# Fitting a nanobody to a YybH family protein

A tyrosine sits on one strand of our target, a YybH family protein from Chitinimonas, offering a binder both an aromatic ring and backbone hydrogen bonding. Helices and loops complete the site. All structures and binding effects here are inferred by computation, not observed.

Target sequence: MNRLKLTLALMALLPTPALAETTPAQALSTFLDGISKADRTTVSRVLAADVQIYESGYVERSRDEYLSHHFAADAQFAKSVKTSVLKRNEMRAGDTAIIWSETLTEGTYKGKPVKLFGTETVVLKQAGAEWQIIHLHWSSRKPG

Starting nanobody: EVQLVESGGGLVQAGGSLRLSCVASGITFFEGWYAWYRQPPGNERDWVATIKGLFDGDADSVKGRFTVSRDNAKNTLYLQMNSLEPEDTATYYCWDFGRKIWGQGTLVTVSS

Computed backbone of the complex, before any changes:
Amino acid sequence: MNRLKLTLALMALLPTPALAETTPAQALSTFLDGISKADRTTVSRVLAADVQIYESGYVERSRDEYLSHHFAADAQFAKSVKTSVLKRNEMRAGDTAIIWSETLTEGTYKGKPVKLFGTETVVLKQAGAEWQIIHLHWSSRKPG
Amino acid sequence: EVQLVESGGGLVQAGGSLRLSCVASGITFFEGWYAWYRQPPGNERDWVATIKGLFDGDADSVKGRFTVSRDNAKNTLYLQMNSLEPEDTATYYCWDFGRKIWGQGTLVTVSS
Repeated sequence: MNRLKLTLALMALLPTPALAETTPAQALSTFLDGISKADRTTVSRVLAADVQIYESGYVERSRDEYLSHHFAADAQFAKSVKTSVLKRNEMRAGDTAIIWSETLTEGTYKGKPVKLFGTETVVLKQAGAEWQIIHLHWSSRKPG
Repeated sequence: EVQLVESGGGLVQAGGSLRLSCVASGITFFEGWYAWYRQPPGNERDWVATIKGLFDGDADSVKGRFTVSRDNAKNTLYLQMNSLEPEDTATYYCWDFGRKIWGQGTLVTVSS
């Protein structure tokens, strides 16, 4: 009797498996919005510690590396431009998701017009109740 | 070994101008991504400006006063600093995104 009650109490105390309270798309939106607002804390929370970030052949191999060398320039540029998603797709397999997007970035920077077509591939992994970015690949080109 | 060497620092009066140089030895220097950072006395290294082929960026604290450029013929990255203020006093470093190396820095002192 006491062993059965203890077993049931222990099973009731075990945490249920965490369901993600956000989606991969929401995590990506939080990351991009964090950049546009220069919100280092939010960006740091969404990036995995060992995230791999590729852009036009350049590589950061950790969250700290991106935040130390790349983030400030991204945040400043984002103040001057707006990015529209032209096309976006998502594939999800268990605790892993891939979102790939084609974008248009427009604005004025240092008195000159900016127009860029971009590609963005993001791999996310579920971490408890949230999703974190484990890989991100950016590329862009001028029209033409 | 590839090395980055900054030069052109020195003492300058507030309101003055200075041009910093960053030279790399033995490489194709100037189709890549580079940045200038600065470290004020007793503080952490702060981003100043970045040059990327499609566009350049600069920090709000230096916006409109500093210009990053490159001269491929001289294998040199420049930071033109105008309207200098005492708050611009720092050691200035160039950063190579591709090789992930810093230069040794050049000291800029702006007197009031």

Numbering runs sequentially along each chain, without an antibody scheme. That tyrosine is target Y58, initially met by binder W33 in CDR1 and F97 in CDR3. CDR2 reaches target F77, and the framework lies against the helical surface. Each variant modifies the working design, the best so far.

## F55→H + K100→P

With F55→H + K100→P in place, predicted binding is weaker than for the starting design. In CDR2, H55 keeps target F77 but loses L116. In CDR3, proline gives up lysine's salt bridge to target E65 and its hydrogen bond to the V59 backbone, and the pose shifts.

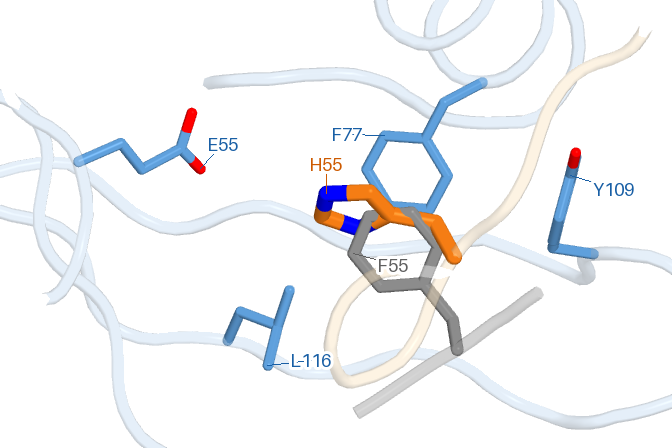
F55→H near target F77 and L116, with the old side chain gray, the new one orange and target residues blue. Throughout, dashed lines are the polar contacts of just the one model drawn; the text goes by what most predictions agree on, which may be fewer bonds.

## Y34→F + A59→V

The binder bearing Y34→F + A59→V is predicted to stick better than the working design. Binder position 34 makes no steady contact either way. In CDR2, alanine only grazes target Q76, whereas valine nestles against A73, F77 and Y109, plausibly burying more nonpolar surface. Both substitutions carry forward.

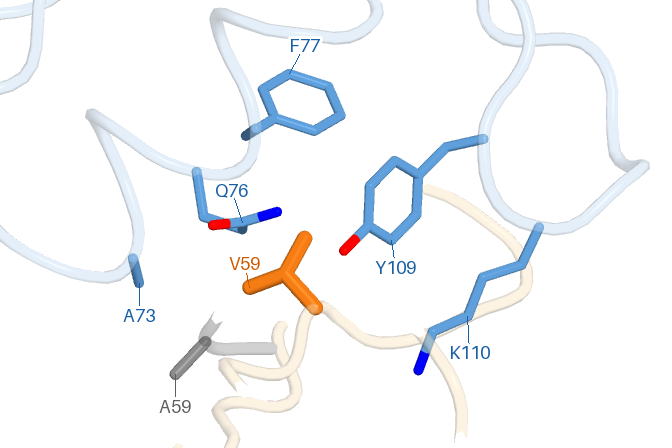
A59→V near target A73, F77 and Y109, with the old binder laid onto the new pose.

## W33→K

Incorporating W33→K is expected to reduce affinity sharply. The tryptophan lies across target E55, Y58 and H70, its backbone hydrogen bonding to Y58. With lysine, the binder cannot be placed reliably, perhaps because a thin, flexible chain replaces a broad ring.

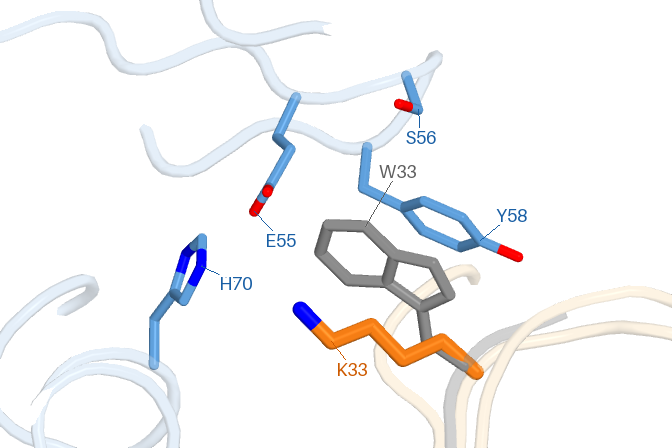
W33→K beside target E55, S56, Y58 and H70.

## L54→Y + V59→N + G98→A

Seemingly, the L54→Y + V59→N + G98→A variant has higher modelled affinity than the working design. Where leucine only skims the surface, binder Y54 hydrogen bonds to target E55 and rests on F77 and L116. Binder A98 adds a methyl against target Y58, while N59 surrenders valine's packing. All three carry forward, their separate contributions unknown.

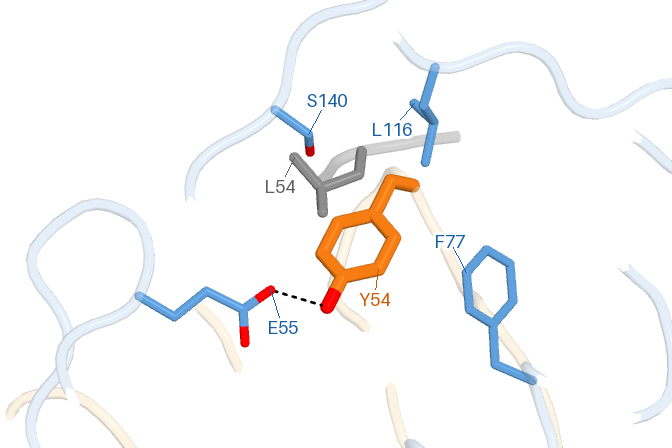
L54→Y among target E55, F77, L116 and S140.

## F97→N

With F97→N in place, computed binding is much weaker than for the working design. Phenylalanine presses against target Y58, but the smaller, polar asparagine only brushes Y58 and E60. The target's tyrosine appears to prefer an aromatic neighbor.

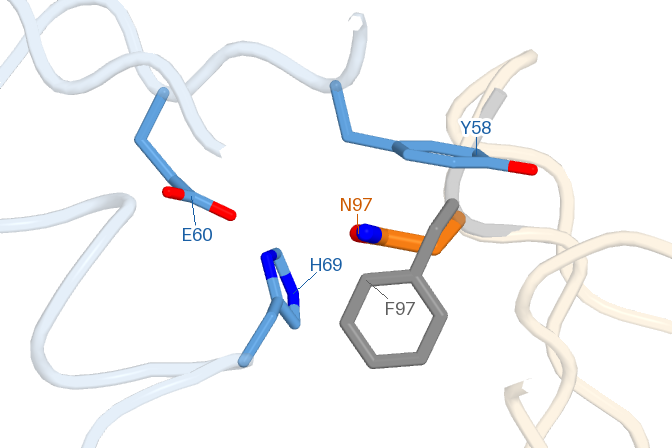
F97→N near target Y58, E60 and H69.

## W33→K on the updated design

The binder bearing W33→K is predicted to stick far worse than this working design too. Tryptophan here covers target E55, S56 and Y58, and replacing it again leaves no trustworthy pose.

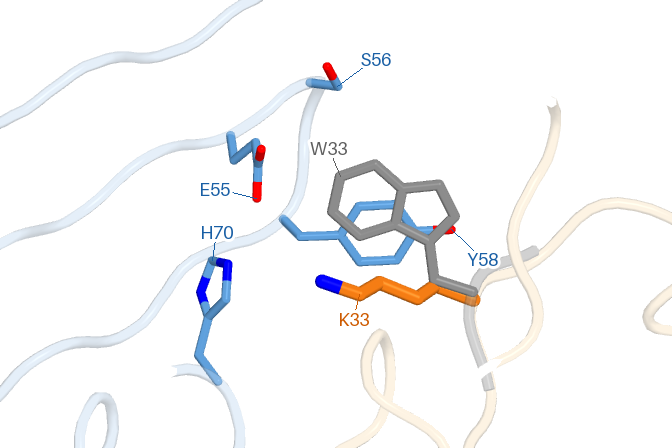
W33→K near target E55, S56 and Y58.

## K52→E + F97→Y + K100→N

Incorporating K52→E + F97→Y + K100→N is expected to cut affinity severely. In the working design, binder K52 hydrogen bonds to target H70, F97 meets target Y58, and K100 pairs with target E65. The variant's placement is uncertain, though losing two positive charges and adding a negative one probably suits this acidic surface poorly.

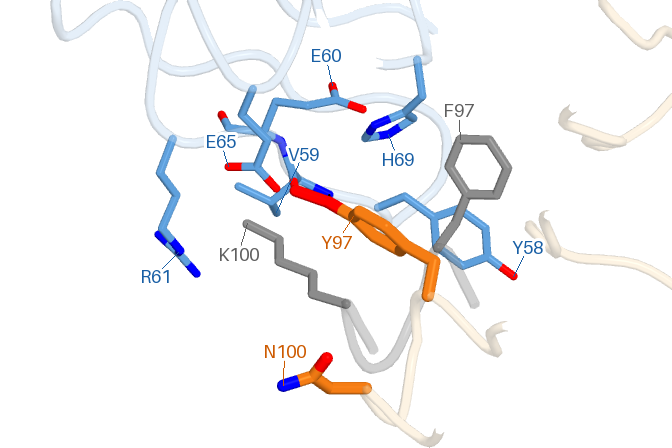
F97→Y + K100→N near target Y58, V59 and E65.

## W33→K + Y54→L

The W33→K + Y54→L variant's computed affinity seems far lower than the working design's. Binder K33 holds on to target Y58 but leaves E55 and S56. Binder L54 touches target K142, forfeiting tyrosine's hydrogen bond to E55 and its packing against F77 and L116.

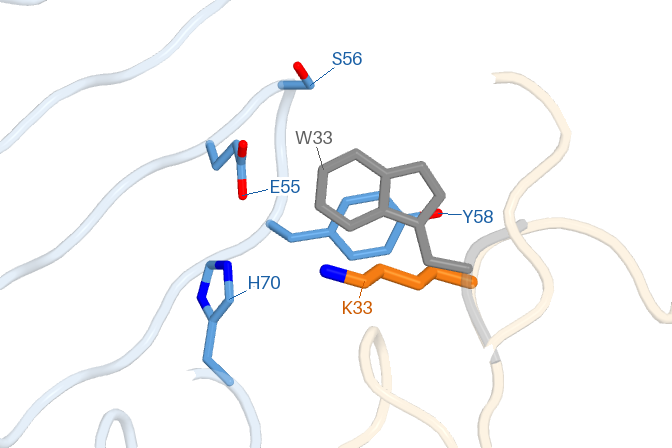
W33→K alongside target E55, S56 and Y58.

## G32→V + F55→I + K100→R

With G32→V + F55→I + K100→R in place, predicted binding is much weaker. Binder F55 spans target A73, Q76, F77 and Y109, while isoleucine reaches only F77. Arginine keeps the salt bridge to target E65 but leans on the like-charged R61. Either could hurt, and binder V32, like glycine, hardly reaches target Y58.

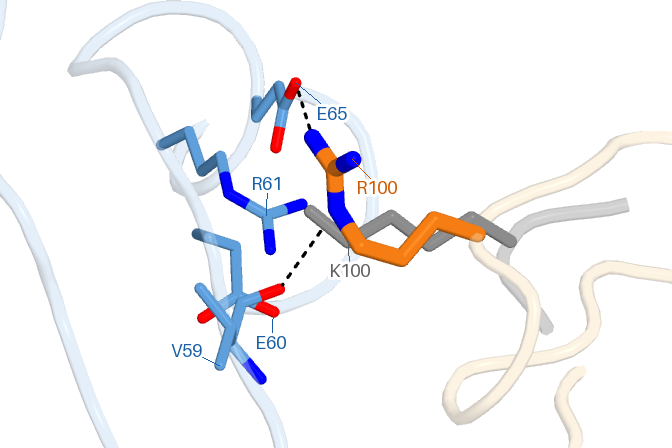
K100→R near target V59, R61 and E65.

## Y54→F + D56→E + A98→V

The binder bearing Y54→F + D56→E + A98→V is modelled to stick far worse than the working design. Lacking a hydroxyl, binder F54 loses the hydrogen bond to target E55 and trades F77 and L116 for K142. Binder E56 stays peripheral. V98 still meets target Y58, but binder W33 loses its backbone bond there.

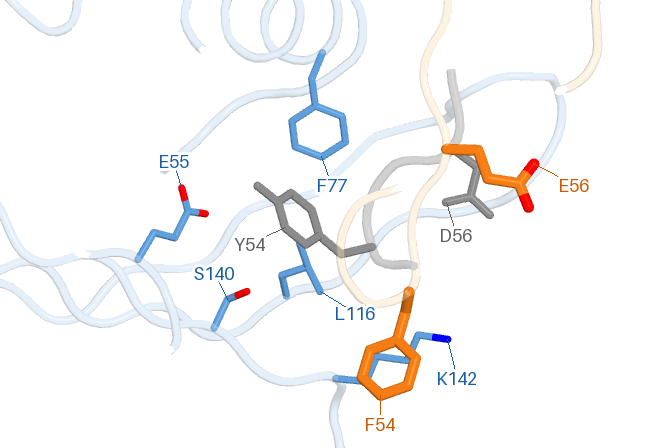
Y54→F + D56→E with target E55, F77, L116 and K142.

## W33→Y

Incorporating W33→Y is predicted to reduce affinity greatly. Tyrosine preserves the contacts with target Y58 but not those with E55 and S56, and binder Y54 lets go of target E55 and F77. A single ring apparently cannot cover what tryptophan does.

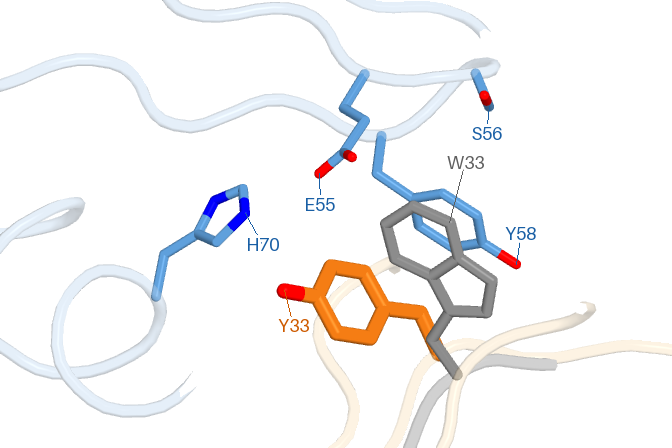
W33→Y beside target E55, S56 and Y58.

## D58→S + F97→L + K100→S

Seemingly, the D58→S + F97→L + K100→S variant has much lower predicted affinity than the working design. The short, neutral serines drop salt bridges to target K110 and E65, and leucine scarcely reaches target Y58. The pose shifts, and framework Y37 loses its hydrogen bonds to the target backbone.

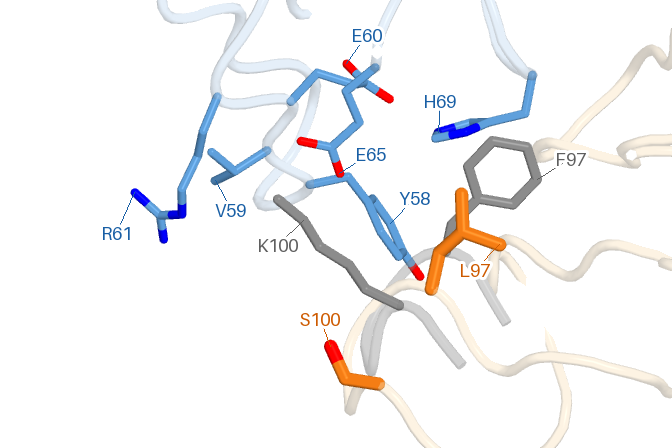
F97→L + K100→S near target Y58, E65 and H69.

## K52→S + F55→L + N59→A

With K52→S + F55→L + N59→A in place, modelled binding is far weaker. Binder S52 loses the hydrogen bond to target H70, and neither it nor A59 makes lasting contact. Binder L55 keeps target F77 and gains L116 but abandons A73, Q76 and Y109, suggesting a looser CDR2 grip.

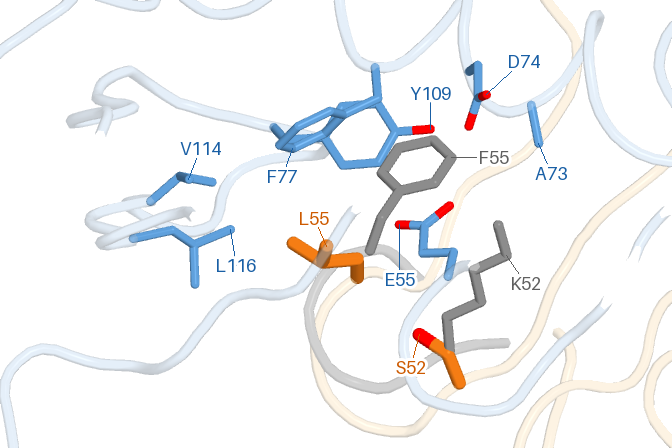
K52→S + F55→L near target E55, A73, F77 and L116.

## W33→K + G57→I

The binder bearing W33→K + G57→I is predicted to stick about as well as the working design, which stays unchanged. Lysine keeps only target Y58, while isoleucine in CDR2 adds packing against target Q76, F77 and Y109. Since W33→K alone fares so poorly on the same design, the isoleucine appears to compensate.

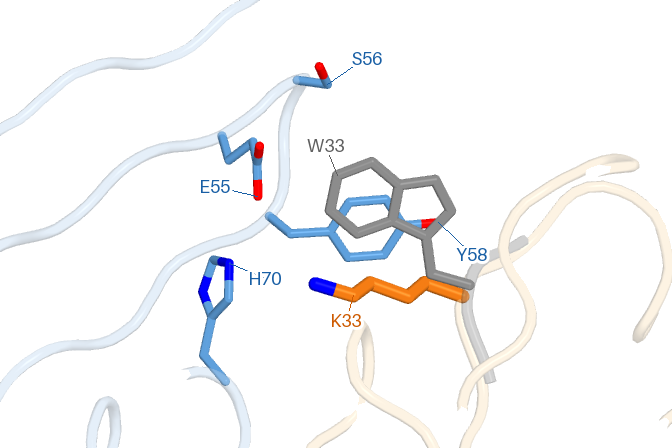
W33→K with target E55, S56, Y58 and H70.

## G57→P + A98→D + K100→V

Incorporating G57→P + A98→D + K100→V is expected to lower affinity steeply. No dependable pose emerges, so new contacts cannot explain why. Proline may constrain CDR2, aspartate puts a charge where alanine meets target Y58, and valine cannot pair with target E65.

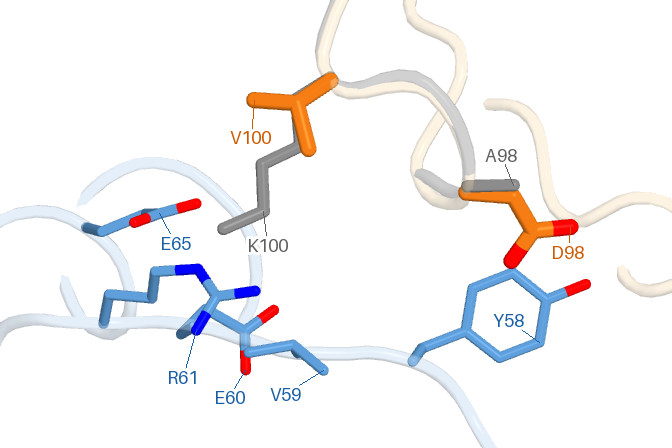
A98→D + K100→V near target Y58 and E65, with the variant laid onto the earlier design's pose.

## K52→S + Y54→D + D58→Y

The K52→S + Y54→D + D58→Y variant's computed affinity appears far below the working design's. Binder S52 loses target H70, and D54 exchanges tyrosine's contacts for a salt bridge to target K142. The binder's new Y58 hydrogen bonds to target K110 but cannot match aspartate's charge pairing. The new polar contacts apparently fail to offset the losses.

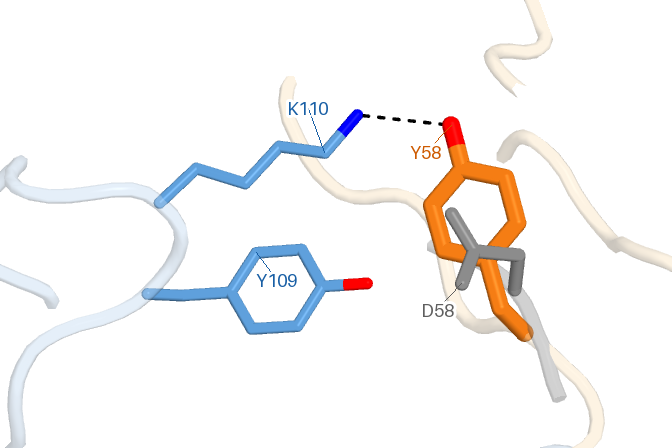
Binder D58→Y beside target Y109 and K110.

## G57→I

With G57→I in place, predicted binding is stronger than for the working design. Glycine merely grazes target Y109, whereas isoleucine settles against A73, Q76 and F77, probably covering exposed nonpolar surface. Binder K52 also regains salt bridges to target E55 and D74, although binder Y54 releases target E55 and F77. The substitution is kept.

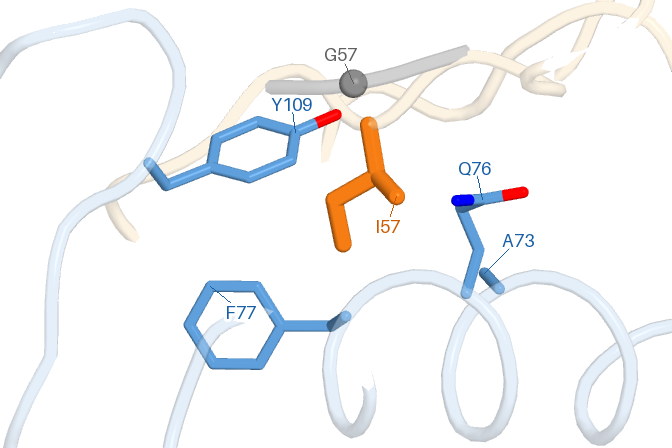
G57→I among target A73, Q76, F77 and Y109.

## What this target wants

The best design overall carries Y34→F + L54→Y + G57→I + A59→N + G98→A. It is predicted to bind far better than the start, with a confidently modelled interface.

Final sequence: EVQLVESGGGLVQAGGSLRLSCVASGITFFEGWFAWYRQPPGNERDWVATIKGYFDIDNDSVKGRFTVSRDNAKNTLYLQMNSLEPEDTATYYCWDFARKIWGQGTLVTVSS

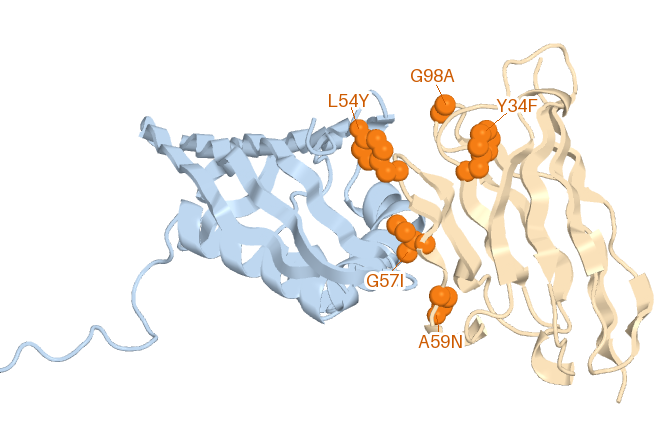
The final complex, with the target pale blue, the binder pale orange and side chains that differ from the start as orange spheres.

The predictions favor large aromatics around target Y58: tryptophan at binder position 33 and phenylalanine at 97. They also favor hydrophobic isoleucine at binder 57, against target A73, Q76 and F77. Single substitutions support all three choices.

Evidence elsewhere comes from combined substitutions and is less certain. It favors binder Y54 and F55 near target L116 and F77, a small alanine at 98, and complementary charges: binder K52 with target E55 and D74, binder D58 with target K110, and binder K100 with target E65. Binder Y37, W47, D60, W95 and W102 line the helical surface but remain untested.

The predictions discourage shrinking the interface aromatics, even tryptophan to tyrosine, and removing or reversing those paired charges.